Substitutions in a minibinder against a fungal homing endonuclease

A phenylalanine on a short, greasy helix near the target's N-terminus sat at the heart of this binding site, surrounded by side chains from the starting design, a three-helix minibinder of 83 residues. The target was a LAGLIDADG homing endonuclease from Rhizoctonia solani. Every structure and binding outcome here was computed, and none was measured.

Target sequence: MEIFSELFIFSLIPIKPDEDKPQRRLKRAEQAAFSLSPELTGILVGLFLGDLYVQKRKPQWNPTLKFKQGIINSQYLMHLYGLFQSYCPSAPKVHVGAPNKITGKINSYIAFHSYSLSCFNELYDLFYPNGKKVVPQNIGDLLTPSGLCYWICDDGYWDDNATFLCTNAFSLEEVNLLVKVLADKFNLKCSILRQKNGYVIRISSYSMPHLHTLVGSIIPPMMQYKVFGKS

Starting binder: DEEEEEEALEEFRRMQREFQLMKEAYQKREERIKASGSKGVRELLRELKRMWEMFMRNFQRRMRRFMRKHPEFMKKLFHKYLQ

Co-folded model of the target and the binder:
Amino acid sequence: MEIFSELFIFSLIPIKPDEDKPQRRLKRAEQAAFSLSPELTGILVGLFLGDLYVQKRKPQWNPTLKFKQGIINSQYLMHLYGLFQSYCPSAPKVHVGAPNKITGKINSYIAFHSYSLSCFNELYDLFYPNGKKVVPQNIGDLLTPSGLCYWICDDGYWDDNATFLCTNAFSLEEVNLLVKVLADKFNLKCSILRQKNGYVIRISSYSMPHLHTLVGSIIPPMMQYKVFGKS
Amino acid sequence: DEEEEEEALEEFRRMQREFQLMKEAYQKREERIKASGSKGVRELLRELKRMWEMFMRNFQRRMRRFMRKHPEFMKKLFHKYLQ
Repeated sequence: MEIFSELFIFSLIPIKPDEDKPQRRLKRAEQAAFSLSPELTGILVGLFLGDLYVQKRKPQWNPTLKFKQGIINSQYLMHLYGLFQSYCPSAPKVHVGAPNKITGKINSYIAFHSYSLSCFNELYDLFYPNGKKVVPQNIGDLLTPSGLCYWICDDGYWDDNATFLCTNAFSLEEVNLLVKVLADKFNLKCSILRQKNGYVIRISSYSMPHLHTLVGSIIPPMMQYKVFGKS
Repeated sequence: DEEEEEEALEEFRRMQREFQLMKEAYQKREERIKASGSKGVRELLRELKRMWEMFMRNFQRRMRRFMRKHPEFMKKLFHKYLQ
């Protein structure tokens, strides 16, 4: 693989070594020793609304967080790893598959996962009361500006001078609850648009300046185009 | 200015770590593809190279932006390197 000359400057400051951490499955006591800061909890609420896959294979096991992004979003995945790396046994891995013989498409992505940890149960139980993801009735209590930011990073897109949120997985009742929270808690004027496979939320272009005050200093650079329109 | 220098160093270390992790991830995937057998290996390696080149282009752009944003940090870094 080629290395560009500008990258030699990384040799000028020594890399801090990673902390040793188990690559193995943790014991129950070790799983119970982890906790979430309020900031990470807020971010996780947004990710639970978004793309994050949360797996609890058996009722007696603790949940695992599974992060996956297409290769074009690898910088965003690396940003997420920076936030959660102490909760994870290993670094992100690149996956590449053979081209589909009919379509020619190649399924390529980058991914990492957390340990199975008890600190994830509280959010898991709220979002997956029957094993299927729902919007919790108390989402207005849970959703913070950081959560809104990362929900946009996952499911947001920019179109027609406005930010949209994909909510295809949720019922109309759930989408109405989310719109009410966006209006009441964040003072964001939104509309619901019906699409072929569900609903999307449009945050009014009139609300964009206020959205920028809420998330503009939080949103990672590679995702700023979702609220500012530049790519 | 000590605050700006600390912010620049912290961002530099984040980029350095991200680059190292991605380089290792691509190298490990390359090794696995080469070890997997002969069918489709060439096509998979070609795709992996394309993915790596896209990553490098985006990362180089990010690095150039960092260097423009922090010219004094860069001057001190090069000065230290040359001594």

That phenylalanine, target Phe10, met the binder's first two helices, while the third lay against target Leu12 and Ile13. The first helix also ran past target Met78 and Tyr81 toward Val94. Each step altered the parent, meaning the best binder so far.

The first step, Leu44Val with Met74Leu, was predicted to be neutral, so the parent stayed. Val44 settled on target Val96 and Leu74 on target Ile9, both previously just grazed, but binder Arg64 lost its salt bridge to target Glu6. Gains and losses may have cancelled.

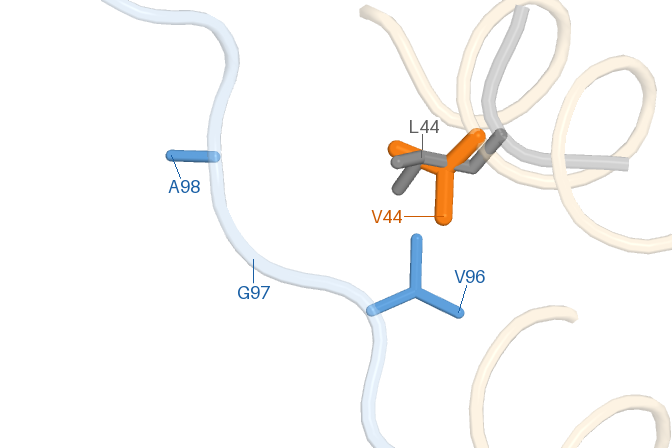
Leu44Val near target Val96, with the old side chain gray, the new one orange and target residues blue. These views use one predicted model apiece and draw its polar contacts as dashes; the text follows the consensus of the predictions, so the two can differ.

Met56Leu with Gln60Ala was predicted to be beneficial and became the parent. The old side chains had touched target Leu7 and Glu6, respectively, whereas both new ones packed against target Phe4. Binder Arg57 also reached that ring and paired with target Glu2. Compact nonpolar residues plausibly let the second helix accommodate the aromatic ring.

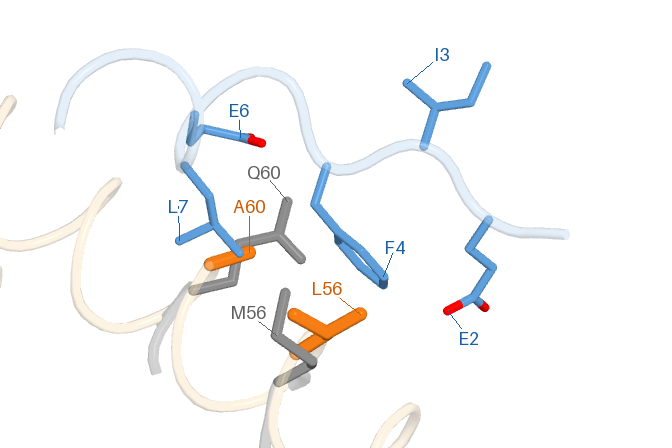
Gln60Ala and Met56Leu with target Phe4, Glu6 and Leu7.

Arg13Gln with Phe19Tyr left predicted binding about the same and was not kept. Gln13 rested on target Lys16 instead of hydrogen-bonding to the backbone of target Pro14. Tyr19 preserved the packing on target Leu7 and Phe10, suggesting room for its hydroxyl.

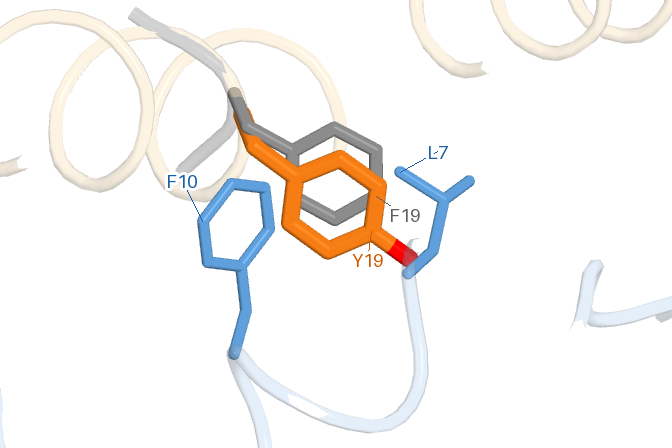
Phe19Tyr beside target Leu7 and Phe10, with the old binder laid onto the new pose.

Arg57His, Phe59Tyr, Arg62Lys and Leu77Phe together made a far poorer predicted binder. No reliable complex emerged. The replaced residues had engaged target Glu2 and Phe4, Leu7 and Phe10, Gln75, and Leu12 and Ile13, respectively, so the damage could have arisen in several places.

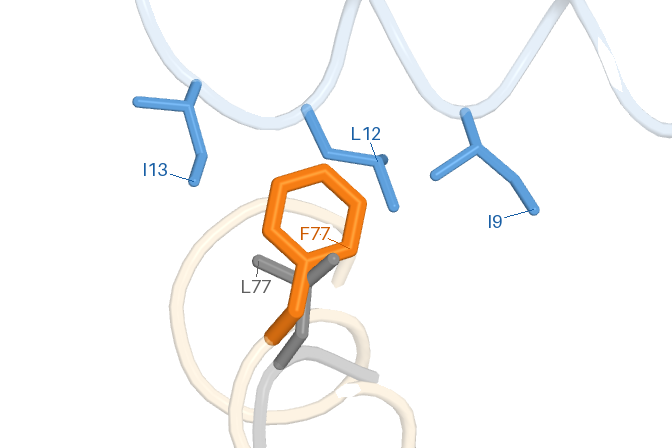
Leu77Phe near target Leu12 and Ile13, laid onto the parent's pose.

Glu18Ser with Arg62Gln was predicted to weaken binding. Ser18 still touched target Met78, but Gln62 scarcely reached target Gln75, where the longer arginine had packed. Binder Arg57 also lost its hold on target Glu2 and Phe4.

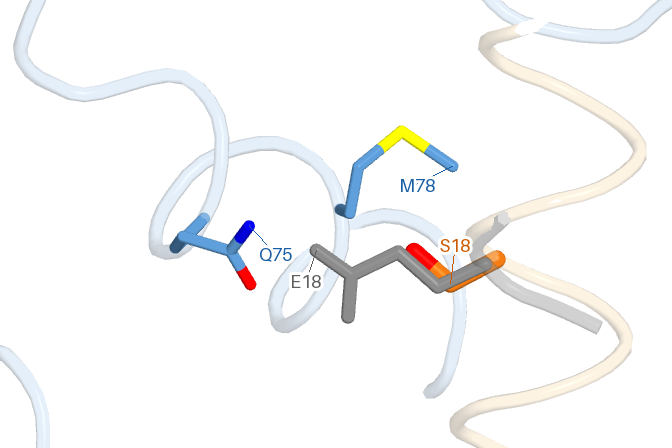
Glu18Ser beside target Gln75 and Met78.

Gln16Trp with Glu47Thr was predicted to be strongly deleterious. The variant could not be placed with confidence. Glu47 had rested on target Ile106, while Gln16 had hydrogen-bonded to the backbone of target Phe10 and Ile13, an arrangement a bulky indole probably cannot reproduce.

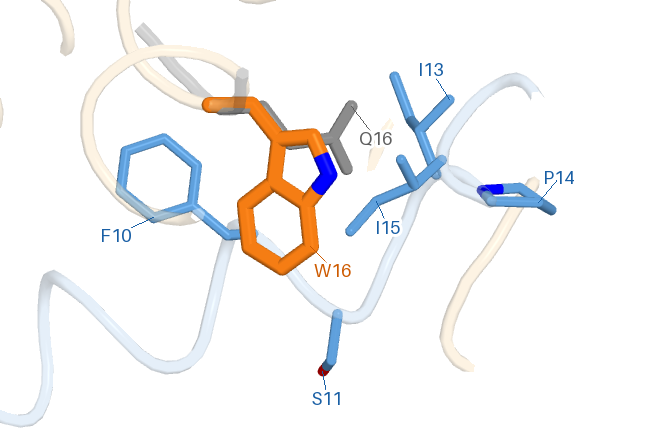
Gln16Trp near target Phe10 and Ile13, laid onto the parent's pose.

Pairing Phe12Met with Leu21His sharply weakened predicted binding, leaving no trustworthy pose. Phe12 had covered target Ile9, Phe10 and Ile13, and Leu21 had lain on target Met78 and Tyr81. A flexible chain and a polar ring may have suited these greasy patches less well.

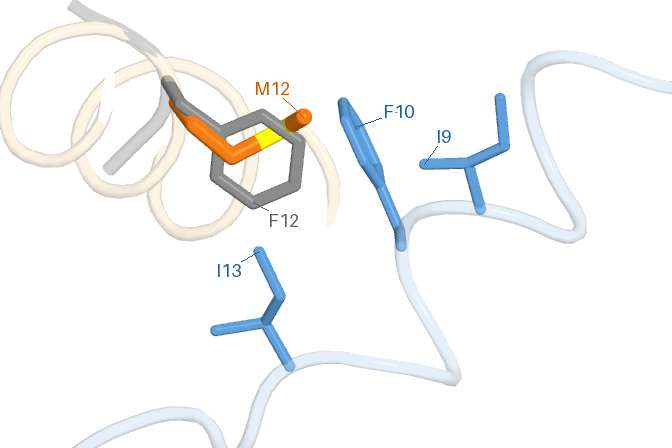
Phe12Met with target Ile9, Phe10 and Ile13.

Glu18Gln with Leu77Ile gave a much poorer predicted binder. Gln18 kept the contact with target Met78, while Ile77 traded target Leu12 for Ile9, which binder Met67 and Met74 no longer touched. Branching nearer the backbone may have disturbed the packing, though these modest changes hardly explain so large a drop.

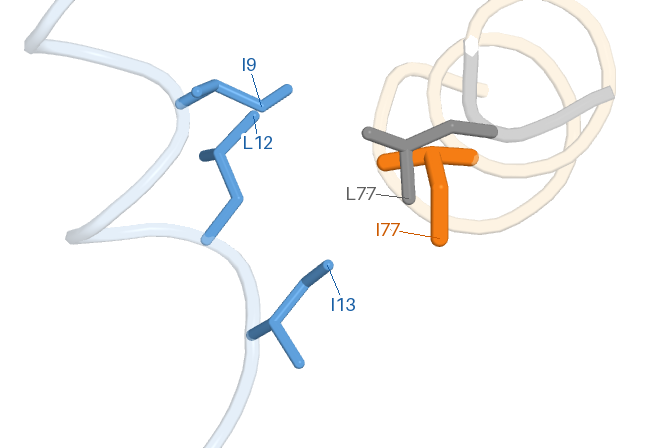
Leu77Ile among target Ile9, Leu12 and Ile13.

Gln16Val with Phe19Tyr was predicted to be highly deleterious, and the pose became uncertain. Because Tyr19 had been tolerated earlier, suspicion fell on Val16, whose side chain cannot hydrogen-bond to the backbone of target Phe10 and Ile13.

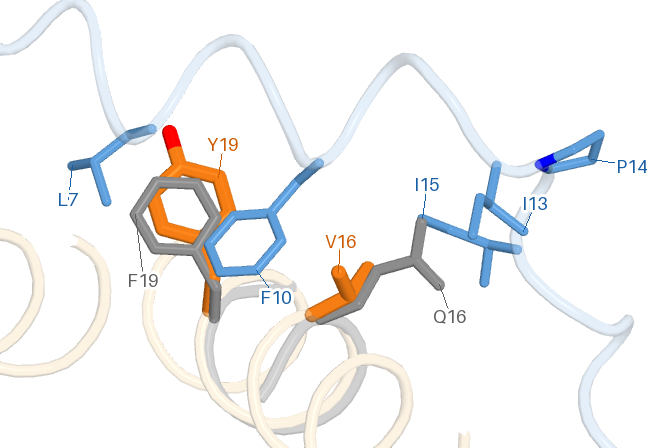
Gln16Val and Phe19Tyr near target Leu7, Phe10 and Ile13, laid onto the parent's pose.

Ala60Val with Met74Asp was predicted to weaken binding greatly. No dependable complex was found. Valine may have crowded target Phe4, where alanine fitted, and aspartate would have put a charge where methionine had touched the nonpolar target Ile9.

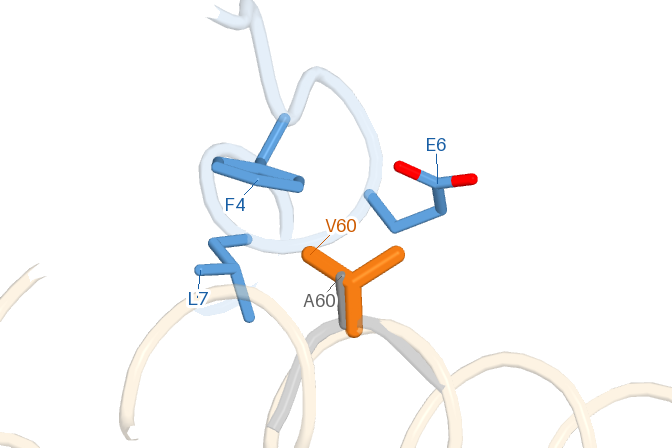
Ala60Val beside target Phe4, laid onto the parent's pose.

The combination of Glu18Asp, Leu21Ile, Ala25Glu and Leu82Arg was a poorer predicted binder. Asp18 and Ile21 held on to target Met78, and Glu25 gained a hydrogen bond to the backbone of target Val94. However, Arg82 abandoned target Leu12, and salt bridges to target Glu2 and Asp18 disappeared, perhaps outweighing the gain.

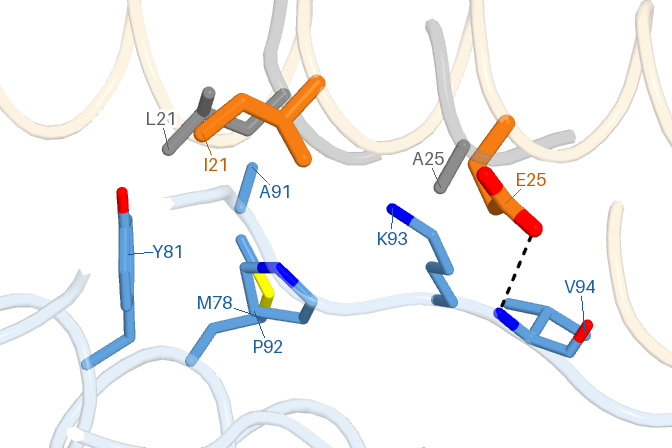
Leu21Ile and Ala25Glu with target Met78, Tyr81 and Val94.

Leu21Lys with Glu47Arg was predicted to be severely deleterious, with no credible placement on the target. Lysine brought charge to the patch formed by target Met78 and Tyr81, a likely penalty, while arginine reversed the charge beside target Ile106.

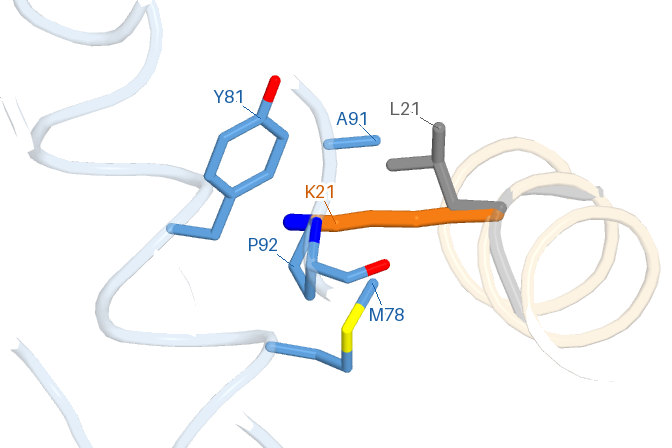
Leu21Lys near target Met78 and Tyr81, laid onto the parent's pose.

Arg13Gln, Arg14Leu, Arg17Met and Arg32Lys were together predicted to strengthen binding, and all were carried forward. Leu14 found target Gly82, where arginine had made no lasting contact. Met17 gave up a salt bridge with target Asp18 to pack on target Met78 and Tyr81. Gln13 only brushed target Lys16, and Lys32 made no steady contact, so added nonpolar cover seemed the likeliest cause.

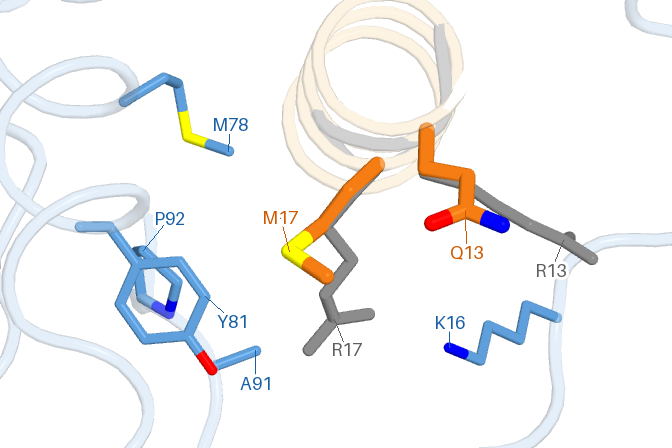
Arg17Met and Arg13Gln with target Lys16, Met78 and Tyr81, the old binder laid onto the new pose.

Glu18His with Phe59Leu produced a better predicted binder, which became the parent. His18 retained glutamate's hydrogen bond to target Ser74 and packing on target Met78, and added target Gln75. Leu59 met target Leu7 and Phe10 as phenylalanine had. The imidazole's combination of a flat face and hydrogen bonding may have helped, but neither substitution was tested alone.

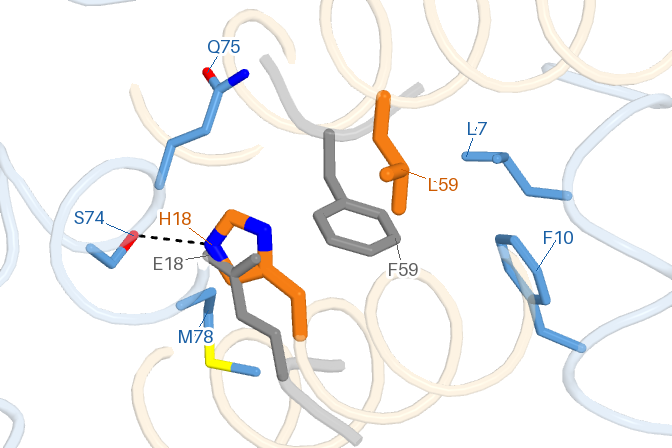
Glu18His and Phe59Leu with target Leu7, Phe10, Ser74, Gln75 and Met78.

Leu56Phe with Arg62Phe was predicted to be deleterious. The binder shifted, Phe56 exchanged target Phe4 for Ile3, and Phe62 made only glancing contact with target Gln75. An aromatic ring seemed a poor replacement for arginine against that polar residue.

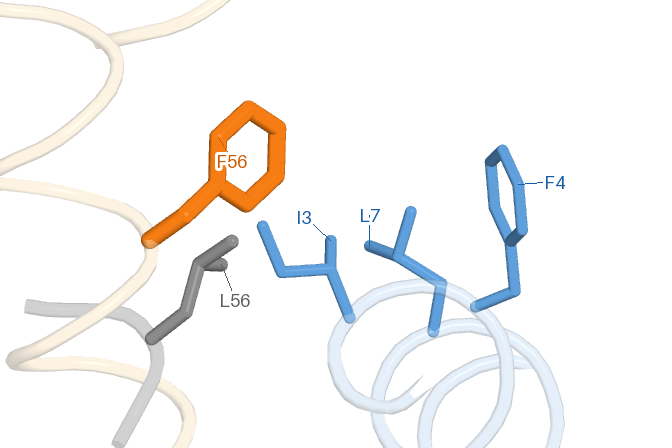
Leu56Phe among target Ile3, Phe4 and Leu7.

Met17Ile, Phe19Ser, Lys32Met and Leu77Asp were predicted to weaken binding drastically, and no convincing pose remained. Ser19 would strip cover from target Phe10, Asp77 would place charge against target Ile13, and Ile17 would reshape the contact with target Tyr81. Methionine also could not supply the hydrogen bonds that Lys32 by then made to the backbone of target Val96 and Gly97.

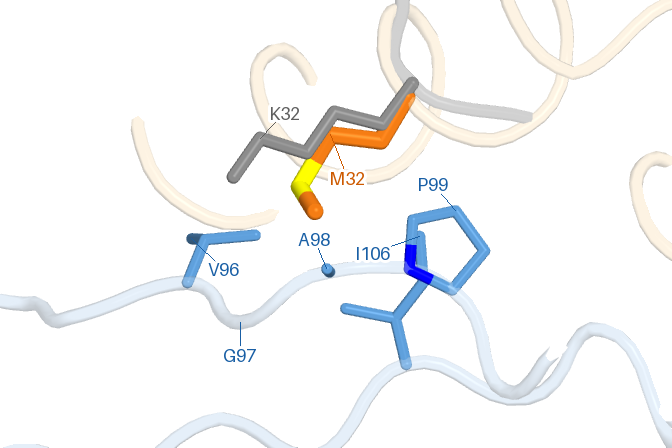
Lys32Met near target Val96 and Gly97, laid onto the parent's pose.

Gln16Asn, Ala25Gly, Lys28Phe and Leu56Phe yielded a poorer predicted binder. The shorter Asn16 kept the hydrogen bond to target Ile13 but lost the one to Phe10, along with packing on Ile15. Gly25 nearly let go of target Val94, while both new phenylalanines kept their predecessors' partners. Lost reach, or glycine loosening the helix, could explain the decline.

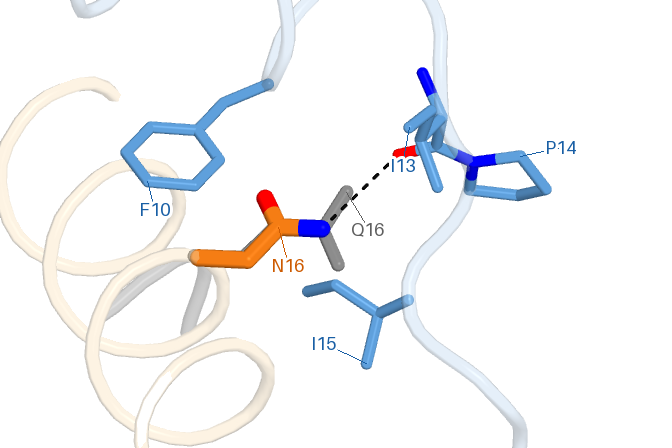
Gln16Asn with target Phe10, Ile13 and Ile15.

Arg29Lys with Lys49Asp was predicted to be neutral and was not adopted. Lys29 stayed on target Val96 and also touched target Ile106, while position 49 had no steady target contact with either charge.

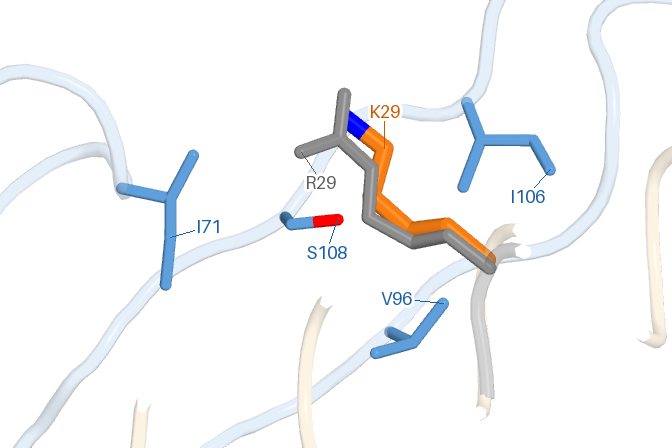
Arg29Lys beside target Val96 and Ile106.

The best design overall therefore carried Arg13Gln, Arg14Leu, Arg17Met, Glu18His, Arg32Lys, Met56Leu, Phe59Leu and Gln60Ala. It was a far better predicted binder than the starting design, with a confidently modelled interface.

Final binder: DEEEEEEALEEFQLMQMHFQLMKEAYQKREEKIKASGSKGVRELLRELKRMWEMFLRNLARRMRRFMRKHPEFMKKLFHKYLQ

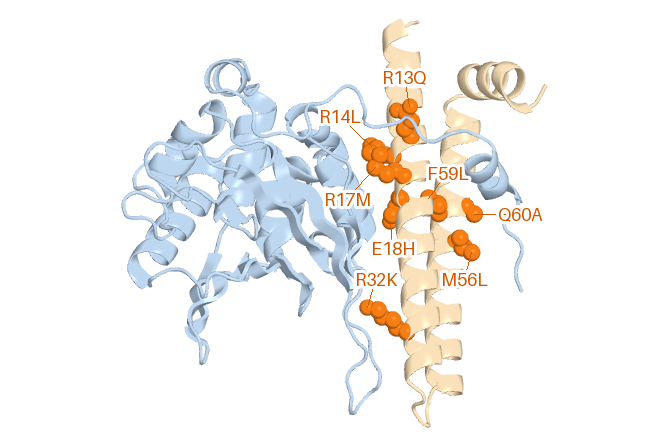
The final complex, with the target pale blue, the binder pale orange and substituted side chains as orange spheres.

Because substitutions came in groups, preferences at single positions remained inferences. The predictions favored a nonpolar wrap around the target's N-terminal helix: binder Phe12, Met15, Phe19, Leu59 and Met63 on target Phe10, compact Leu56 and Ala60 on target Phe4, and Leu77 on target Ile13. They also favored nonpolar Leu14, Met17 and Leu21 across the target surface around Met78, Tyr81 and Pro92.

The favored polar residues were those able to reach a particular partner: binder Gln16 and Lys32 to the target backbone, His18 to target Ser74, Arg62 to target Gln75, and Arg57 and Arg64 to target Glu2 and Glu6. The predictions argued against replacing Gln16 or Arg62, adding bulk at binder positions 56 and 60, and putting charge at positions 21, 74 or 77, where the binder faced hydrophobic target surface.